# A minibinder against Cmr5, side chain by side chain

Our target is Cmr5, a protein associated with the type III-B CRISPR RAMP module, here from a bacterium of the Terrabacteria group. The site is a mostly helical surface, with hydrophobic side chains in the middle and polar and charged groups around them.

The target sequence: MKKALELVSSLEGENEEVKNIYGGLCHNFPILVRQSGLCQALAFSADKAKAKERPSKEEKARSKAHQLLLKHVGEILGVKNPLEAVQQTDAIGYMHQTRRVLSTWVYFKRFAASVLGVHTGGRDEG

We start from this 88-residue binder: SSDLDAENARILKNYFSLKIAQGGSIDEAVKEIVAQSIKEAIKMFPDPSTKELFEEFLKENGFDENGEFTAPNPSAYLSFIKLLDKLQ

Every structure here is computed, and every effect is a model's judgment of the predicted interface, with nothing measured in the laboratory.

At the outset, the binder's first helix runs across the target's Ala91, Tyr94, Met95 and Thr98 and reaches out to Gly37, Cys39 and Gln87. Its second helix meets the target's Ile92, Met95 and His96. At each step we make one or more replacements in the binder and compare the result with the baseline, the best design so far.

## Around the target's Met95 and Ile92

We begin with L12Y, which is strongly disfavored by the calculation. The binder's Leu12, in the first helix, rests against the target's Met95. With tyrosine there, the model cannot place the binder reliably. A rigid ring tipped with a hydroxyl may be too much for a space that holds leucine.

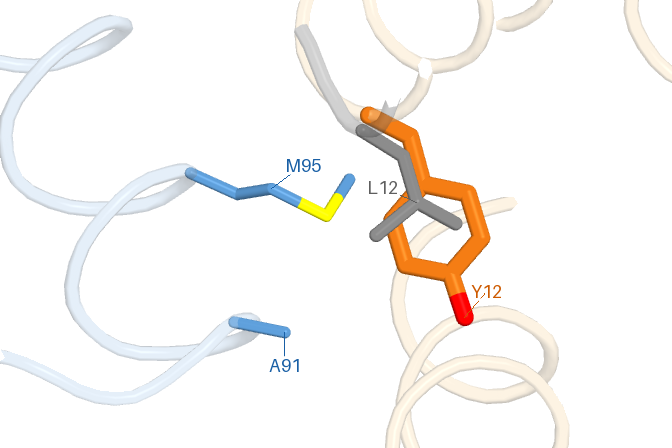
The L12Y replacement beside the target's Ala91 and Met95, with the old side chain in gray, the new one in orange and target residues in blue. These views use one predicted model apiece and draw its polar contacts as dashes; the text counts only contacts that most of the models share.

Next come N8Y, Y15K and E40I, and predicted binding is greatly reduced. In the baseline, the binder's Asn8 touches the target's Met95, and its Glu40 touches Ile92. Its Tyr15 covers the target's Asp90, Ala91 and Tyr94 and hydrogen-bonds to the Ala91 backbone. The variant has no dependable docked structure. Trading that broad ring for a charged lysine looks costly, but we cannot separate the three changes.

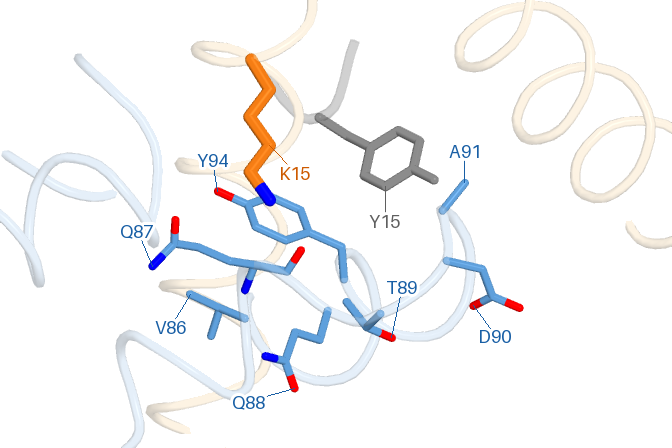
Y15K, laid onto the earlier design's pose, near the target's Asp90, Ala91 and Tyr94.

The third step, A41I, is predicted to stabilize the complex by a large margin. Ala41, in the binder's second helix, only grazes the target's Ile92. Isoleucine sits firmly against it, and the binder's Phe45, in the following loop, now reaches the target's Met95. The likely explanation is that the larger hydrophobic side chain fills space that alanine leaves empty. Ile41 joins the baseline.

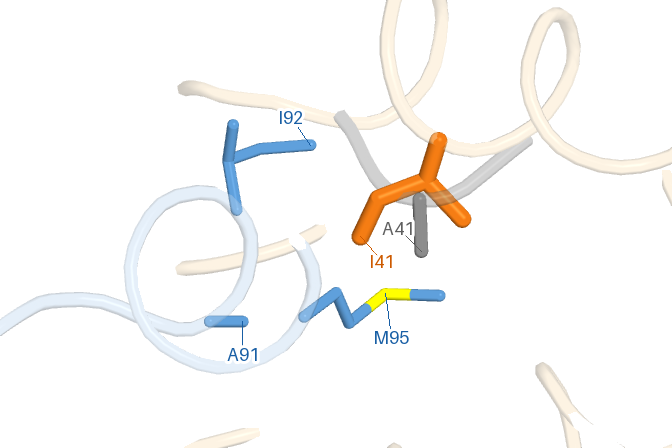
A41I with the target's Ala91, Ile92 and Met95.

## Along the binder's first helix

With E7N, L12A and Q22M together, the design is much less likely to bind, by the model. The binder's Glu7 forms a salt bridge with the target's Arg34, which neutral asparagine gives up. Its Gln22 hydrogen-bonds to the backbone of the target's Gln87, whereas methionine merely brushes that residue. Ala12 still meets Met95, with less surface to offer. Some second-helix contacts come and others go, so the lost polar links are only one plausible cause.

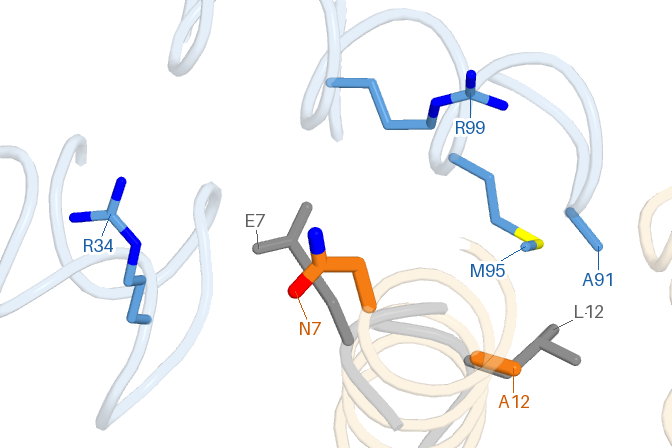
L12A and E7N with the target's Arg34, Ala91, Met95 and Arg99.

For Y15F, K19R and I41L, predicted binding is essentially unchanged. The binder's Phe15 loses the hydrogen bond to the target's Ala91 but covers the same residues as tyrosine. Arg19, like the lysine before it, only skims the target near Thr89. Leu41 keeps the contact with the target's Ile92 and adds Met95. This suggests that the ring at position 15 matters more than its hydroxyl. We keep the baseline.

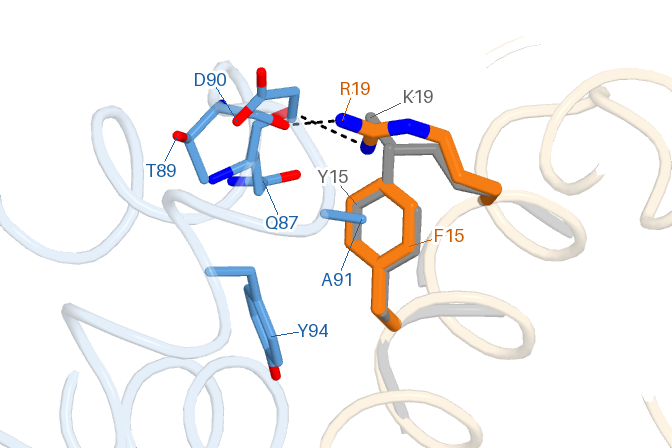
Y15F and K19R with the target's Gln87, Thr89, Asp90, Ala91 and Tyr94.

The combination E7L, I11L and F45L is predicted to impair binding severely. It removes the binder's salt bridge to the target's Arg34 and its aromatic contact with Met95. It also reshapes Ile11, which lies among the target's Tyr94, Met95, Thr98 and Arg99. The model finds no convincing placement, so we cannot say which change matters most.

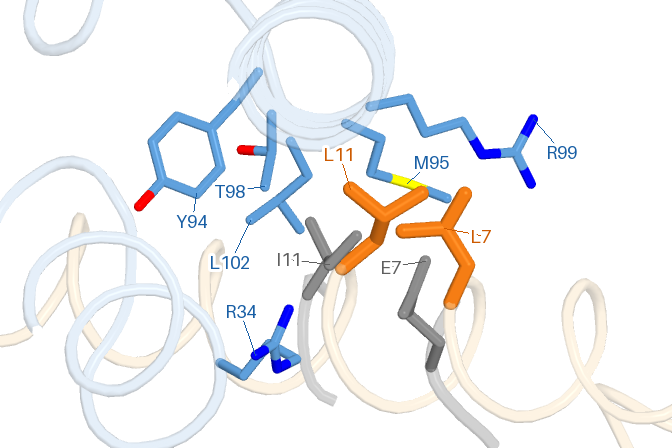
I11L and E7L with the target's Arg34, Tyr94, Met95, Thr98 and Arg99.

Step seven makes N14L, Y15K and L18M, and the calculation strongly disfavors it. In the baseline, the binder's Asn14 lies against the target's Gly37, and its Leu18 against Cys39, Gln87 and Tyr94. Again the variant's position on the target is uncertain. Both designs with Lys15 have behaved this way, which points toward the missing ring without isolating it.

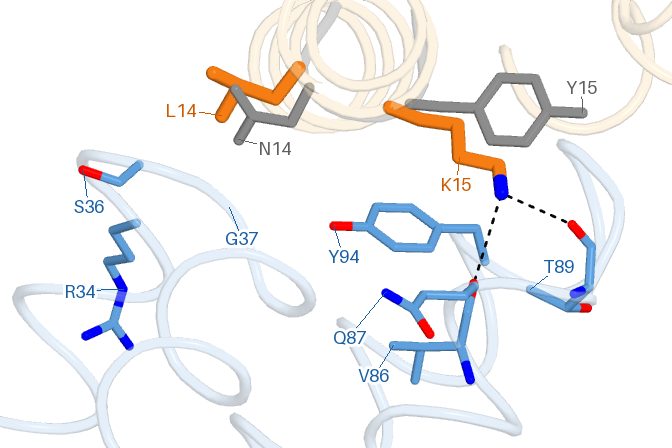
N14L and Y15K with the target's Ser36, Gly37, Gln87 and Tyr94.

## The rim at the target's Arg34, Gly37 and Arg99

L4P, E7Y and E40V are predicted to destabilize the complex markedly. The binder's Leu4 leans on the target's Arg99, and proline, which can also disturb a helix, loses that contact. Tyr7 reaches the target's Leu102 but gives up the salt bridge with Arg34. Val40 stays on Ile92. The binder's Asn14 gains hydrogen bonds to the target's Ser36 backbone and Tyr94, while its Gln22 loses the one to Gln87. The new contacts apparently do not make up for the losses.

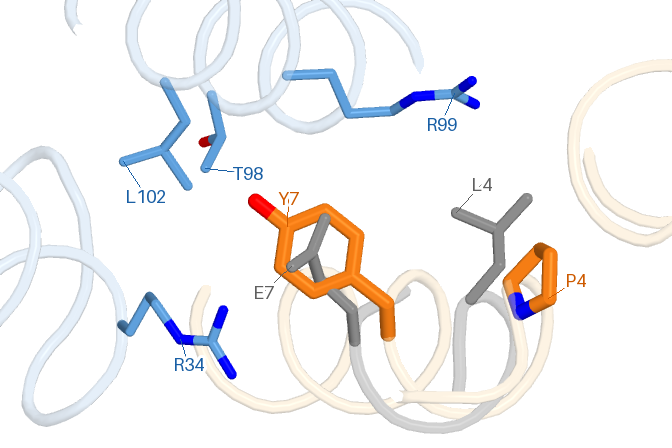
E7Y and L4P with the target's Arg34, Thr98, Arg99 and Leu102.

Now we make L4E, N14H and A76P, and predicted binding is improved. The binder's Glu4 turns a simple contact with the target's Arg99 into a salt bridge. His14 keeps the contact with the target's Gly37, extends to Ser36 and hydrogen-bonds to the backbone of Gln35. Pro76, in the fourth helix, has no lasting contact with the target, nor did the alanine. Both interface changes suit this polar rim, though neither is tested alone. All three enter the baseline.

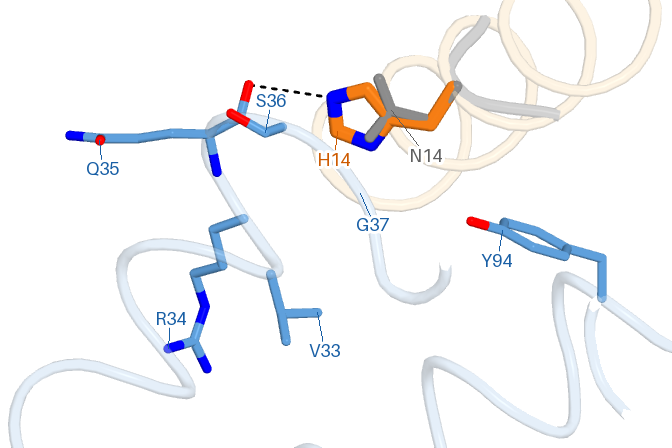
N14H with the target's Gln35, Ser36, Gly37 and Tyr94.

## Where both helices meet the target

The set E4Q, S37F and I41L is heavily disfavored by the calculation. Without its charge, the binder's residue 4 only brushes the target's Arg99. The binder's Ser37 lightly touches the target's Asp90 and Ile92, and phenylalanine finds no steady partner, although the neighboring Gln36 gains a hydrogen bond to Asp90. Leu41 keeps the contacts of isoleucine and was tolerated in step five, so suspicion falls more on the other two replacements.

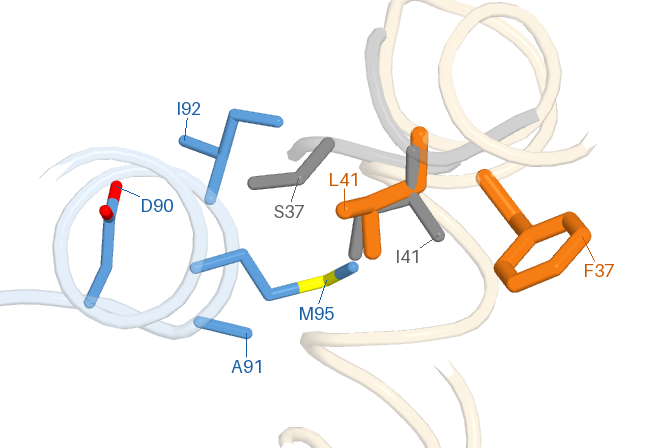
I41L and S37F with the target's Asp90, Ala91, Ile92 and Met95.

With Y15F, L18M and I38R, predicted binding drops sharply. The binder's Phe15 keeps the ring contacts without the hydrogen bond, and Met18 retains leucine's partners and adds the target's Val86. Residue 38 makes no steady target contact in either form. Elsewhere, the binder's Glu7 loses the target's Arg34, and its Met44 loses Ile92. The local contacts explain little here; perhaps a charge replacing Ile38 unsettles the binder's own fold.

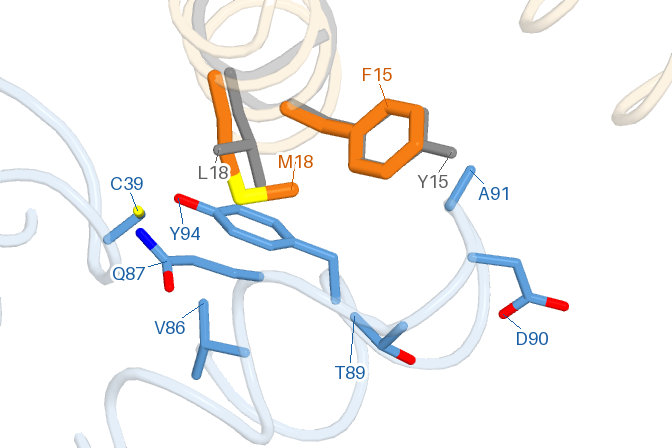
Y15F and L18M with the target's Cys39, Val86, Gln87, Ala91 and Tyr94.

S2D, L18F and M44L leave predicted binding about where it was. The binder's residue 2 stays clear of the target. Phe18 keeps the target's Cys39 and Gln87 but loses Tyr94. Leu44 holds methionine's contacts with the target's Ile92, Met95 and His96 and adds Arg99, to which the binder's Asn8 now hydrogen-bonds. Gains and losses may cancel, and the baseline stays.

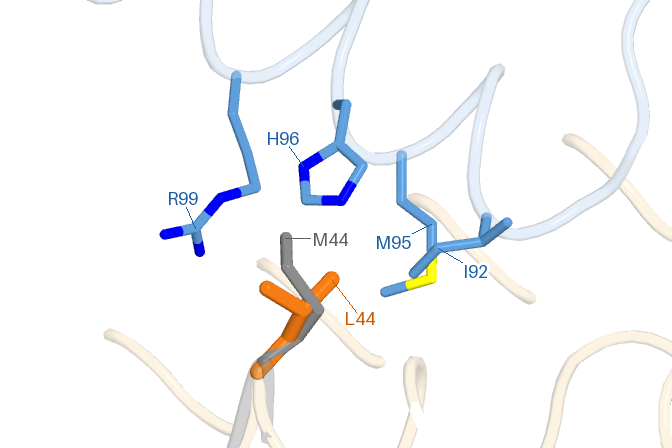
M44L with the target's Ile92, Met95, His96 and Arg99.

L12K on its own makes the design far less likely to bind, by the model. The binder's Leu12 gives the target's Met95 a nonpolar partner, and with lysine no reliable complex emerges. Burying a charge against methionine is probably expensive, since lysine would lose water and find nothing to pair with.

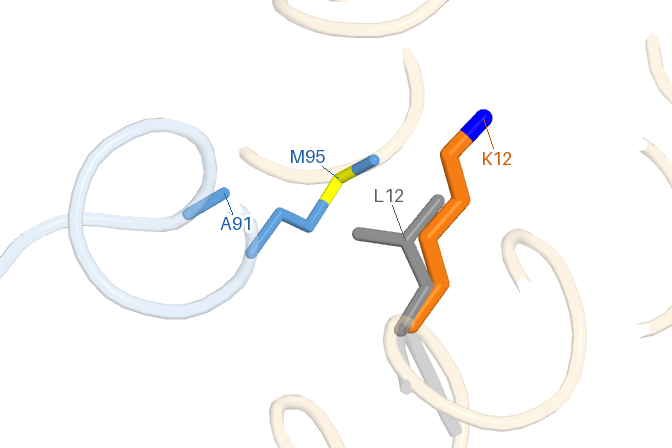
L12K with the target's Ala91 and Met95.

Step fourteen combines Y15F, F69P and P74A, and is predicted to improve binding. Once more, the binder's Phe15 covers the target's Asp90, Ala91 and Tyr94 without the hydrogen bond. Positions 69 and 74 lie in a binder loop and make no steady target contact before or after. The binder's Asn8 gains a hydrogen bond to the target's Arg99. Phe15 has now appeared with three different outcomes, so we cannot credit it alone; the loop changes may act indirectly. We carry all three forward.

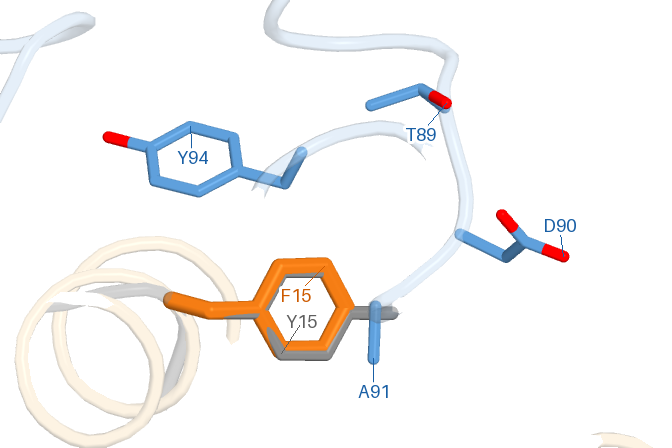
Y15F with the target's Thr89, Asp90, Ala91 and Tyr94.

## The side chains facing the target's Tyr94 and Met95

Taken alone, L18F is disfavored by the calculation. The binder's Phe18 touches the target's Cys39, Gln87 and Tyr94, just as leucine does. The differences lie farther away, at the target's Arg99: the binder's Glu4 and Ile11 stop resting against it and Asn8 loses its hydrogen bond, while Met44 gains a contact. The larger ring may nudge the first helix, a cost that its companions in step twelve could have masked.

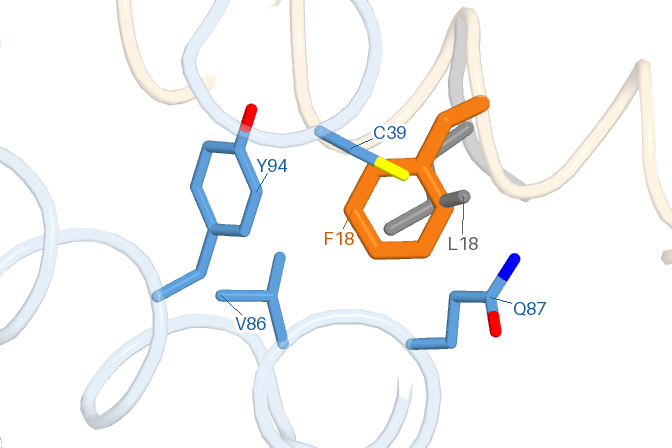
L18F with the target's Cys39, Val86, Gln87 and Tyr94.

I11H, F15R and F45V together are predicted to destabilize the complex greatly. The binder's Ile11 and Phe15 both lie against the target's Tyr94, and its Ile11 and Phe45 against Met95. Two of these become polar and the third shrinks, and the model no longer settles on a trustworthy arrangement. The probable cause is the loss of so much hydrophobic surface at once.

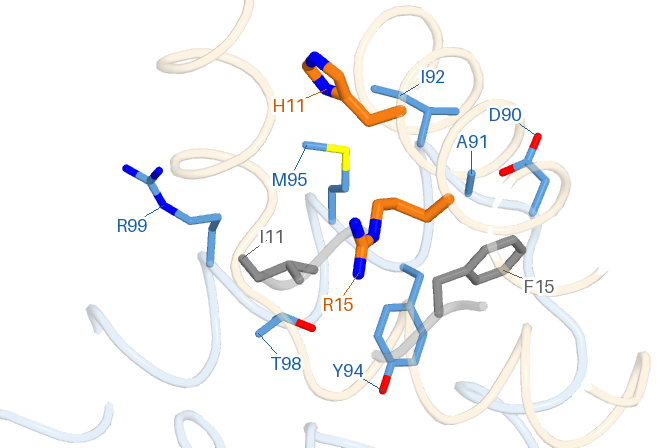
I11H and F15R, laid onto the earlier design's pose, with the target's Ala91, Tyr94, Met95 and Thr98.

L12F is predicted to impair binding substantially. The binder's Phe12 still meets the target's Met95 and also reaches Ala91. However, the binder's Phe45 loses Met95, and its Glu4 lies less closely against Arg99. Since phenylalanine has neither a hydroxyl nor a charge, bulk and shape seem to matter at position 12 as well as polarity.

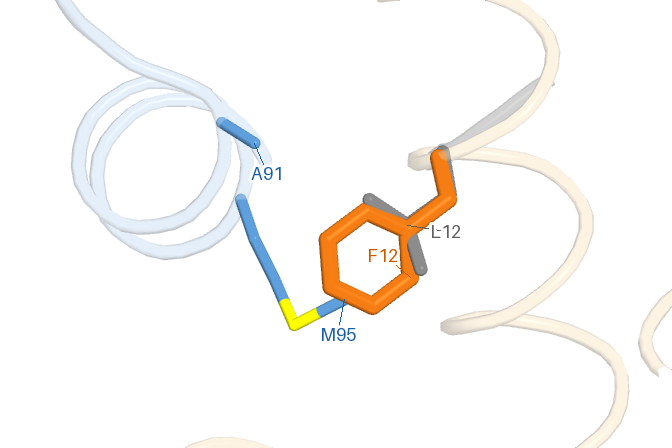
L12F with the target's Ala91 and Met95.

With I11L alone, predicted binding is reduced. The binder's Leu11 keeps the target's Met95, Thr98 and Arg99 but loses Tyr94, and the nearby His14 loses its hydrogen bond to the target's Gln35 backbone. Leucine and isoleucine are the same size, so the difference presumably lies in shape: isoleucine branches closer to the backbone, which seems to suit this spot.

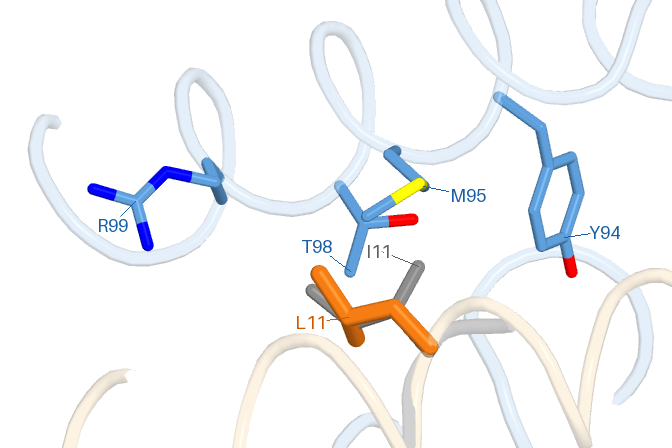
I11L with the target's Tyr94, Met95, Thr98 and Arg99.

The replacements N8H, H14Y and K19W are strongly disfavored by the calculation. In the baseline, the binder's Asn8 touches the target's Met95 and hydrogen-bonds to Arg99, its His14 fits against Gln35, Ser36 and Gly37, and its Lys19 skims Gln87 and Thr89. All three become larger, and the model cannot dock the variant with confidence. Crowding or lost hydrogen bonds could be responsible, but we cannot single out a position.

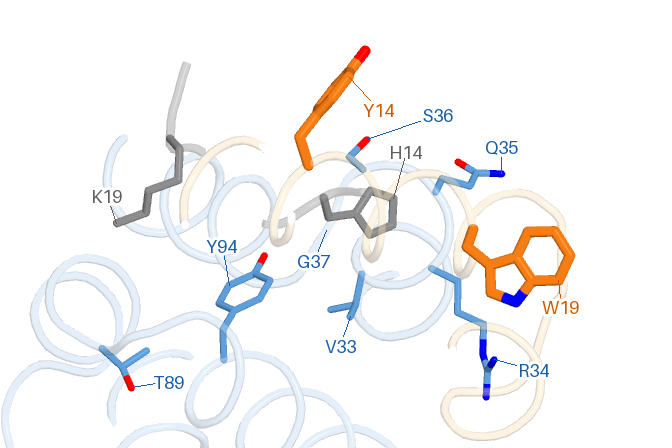
H14Y and K19W with the target's Gln35, Ser36, Gly37 and Thr89.

## The whole interface

The best design is the one from step fourteen, carrying L4E, N14H, Y15F, A41I, F69P, P74A and A76P. Its modelled interface is confident, and it is predicted to bind far better than the starting design.

Its sequence: SSDEDAENARILKHFFSLKIAQGGSIDEAVKEIVAQSIKEIIKMFPDPSTKELFEEFLKENGFDENGEPTAPNASPYLSFIKLLDKLQ

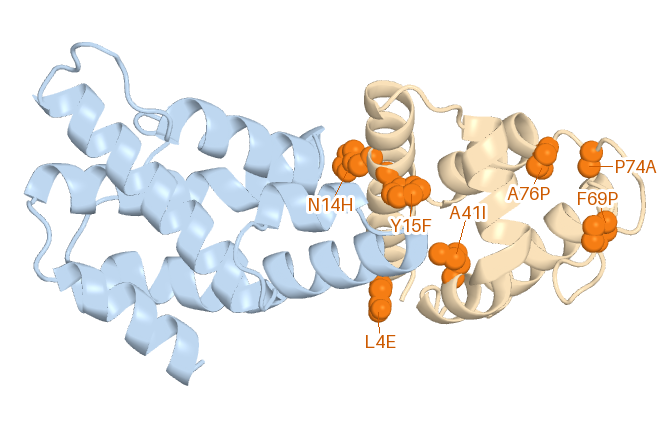
The whole final complex, with the target in pale blue, the binder in pale orange and side chains that differ from the start as orange spheres.

So what does this target want? The predictions favor a closely fitted hydrophobic center over the target's Ala91, Ile92, Tyr94 and Met95. In the binder's first helix, that means isoleucine at 11, leucine at 12 and 18, and an aromatic ring at 15, whose hydroxyl appears dispensable. In the second helix, they favor a large aliphatic side chain at 41, the clearest single gain, supported by methionine or perhaps leucine at 44 and by Phe45 just beyond.

Around that center, the predictions favor polar partners: glutamates at binder positions 4 and 7 for the target's Arg99 and Arg34, Asn8 for Arg99, and His14 and Gln22 for the backbones of Gln35 and Gln87. This evidence is less direct, because those positions are only ever changed in combination.

The predictions argue against aromatic rings or lysine at binder position 12, leucine at 11 and phenylalanine at 18. With less certainty, they also argue against a positive charge at 15 and against removing either glutamate's charge. Added bulk is favored where there seems to be room, as at 41, and disfavored where leucine already appears to fit.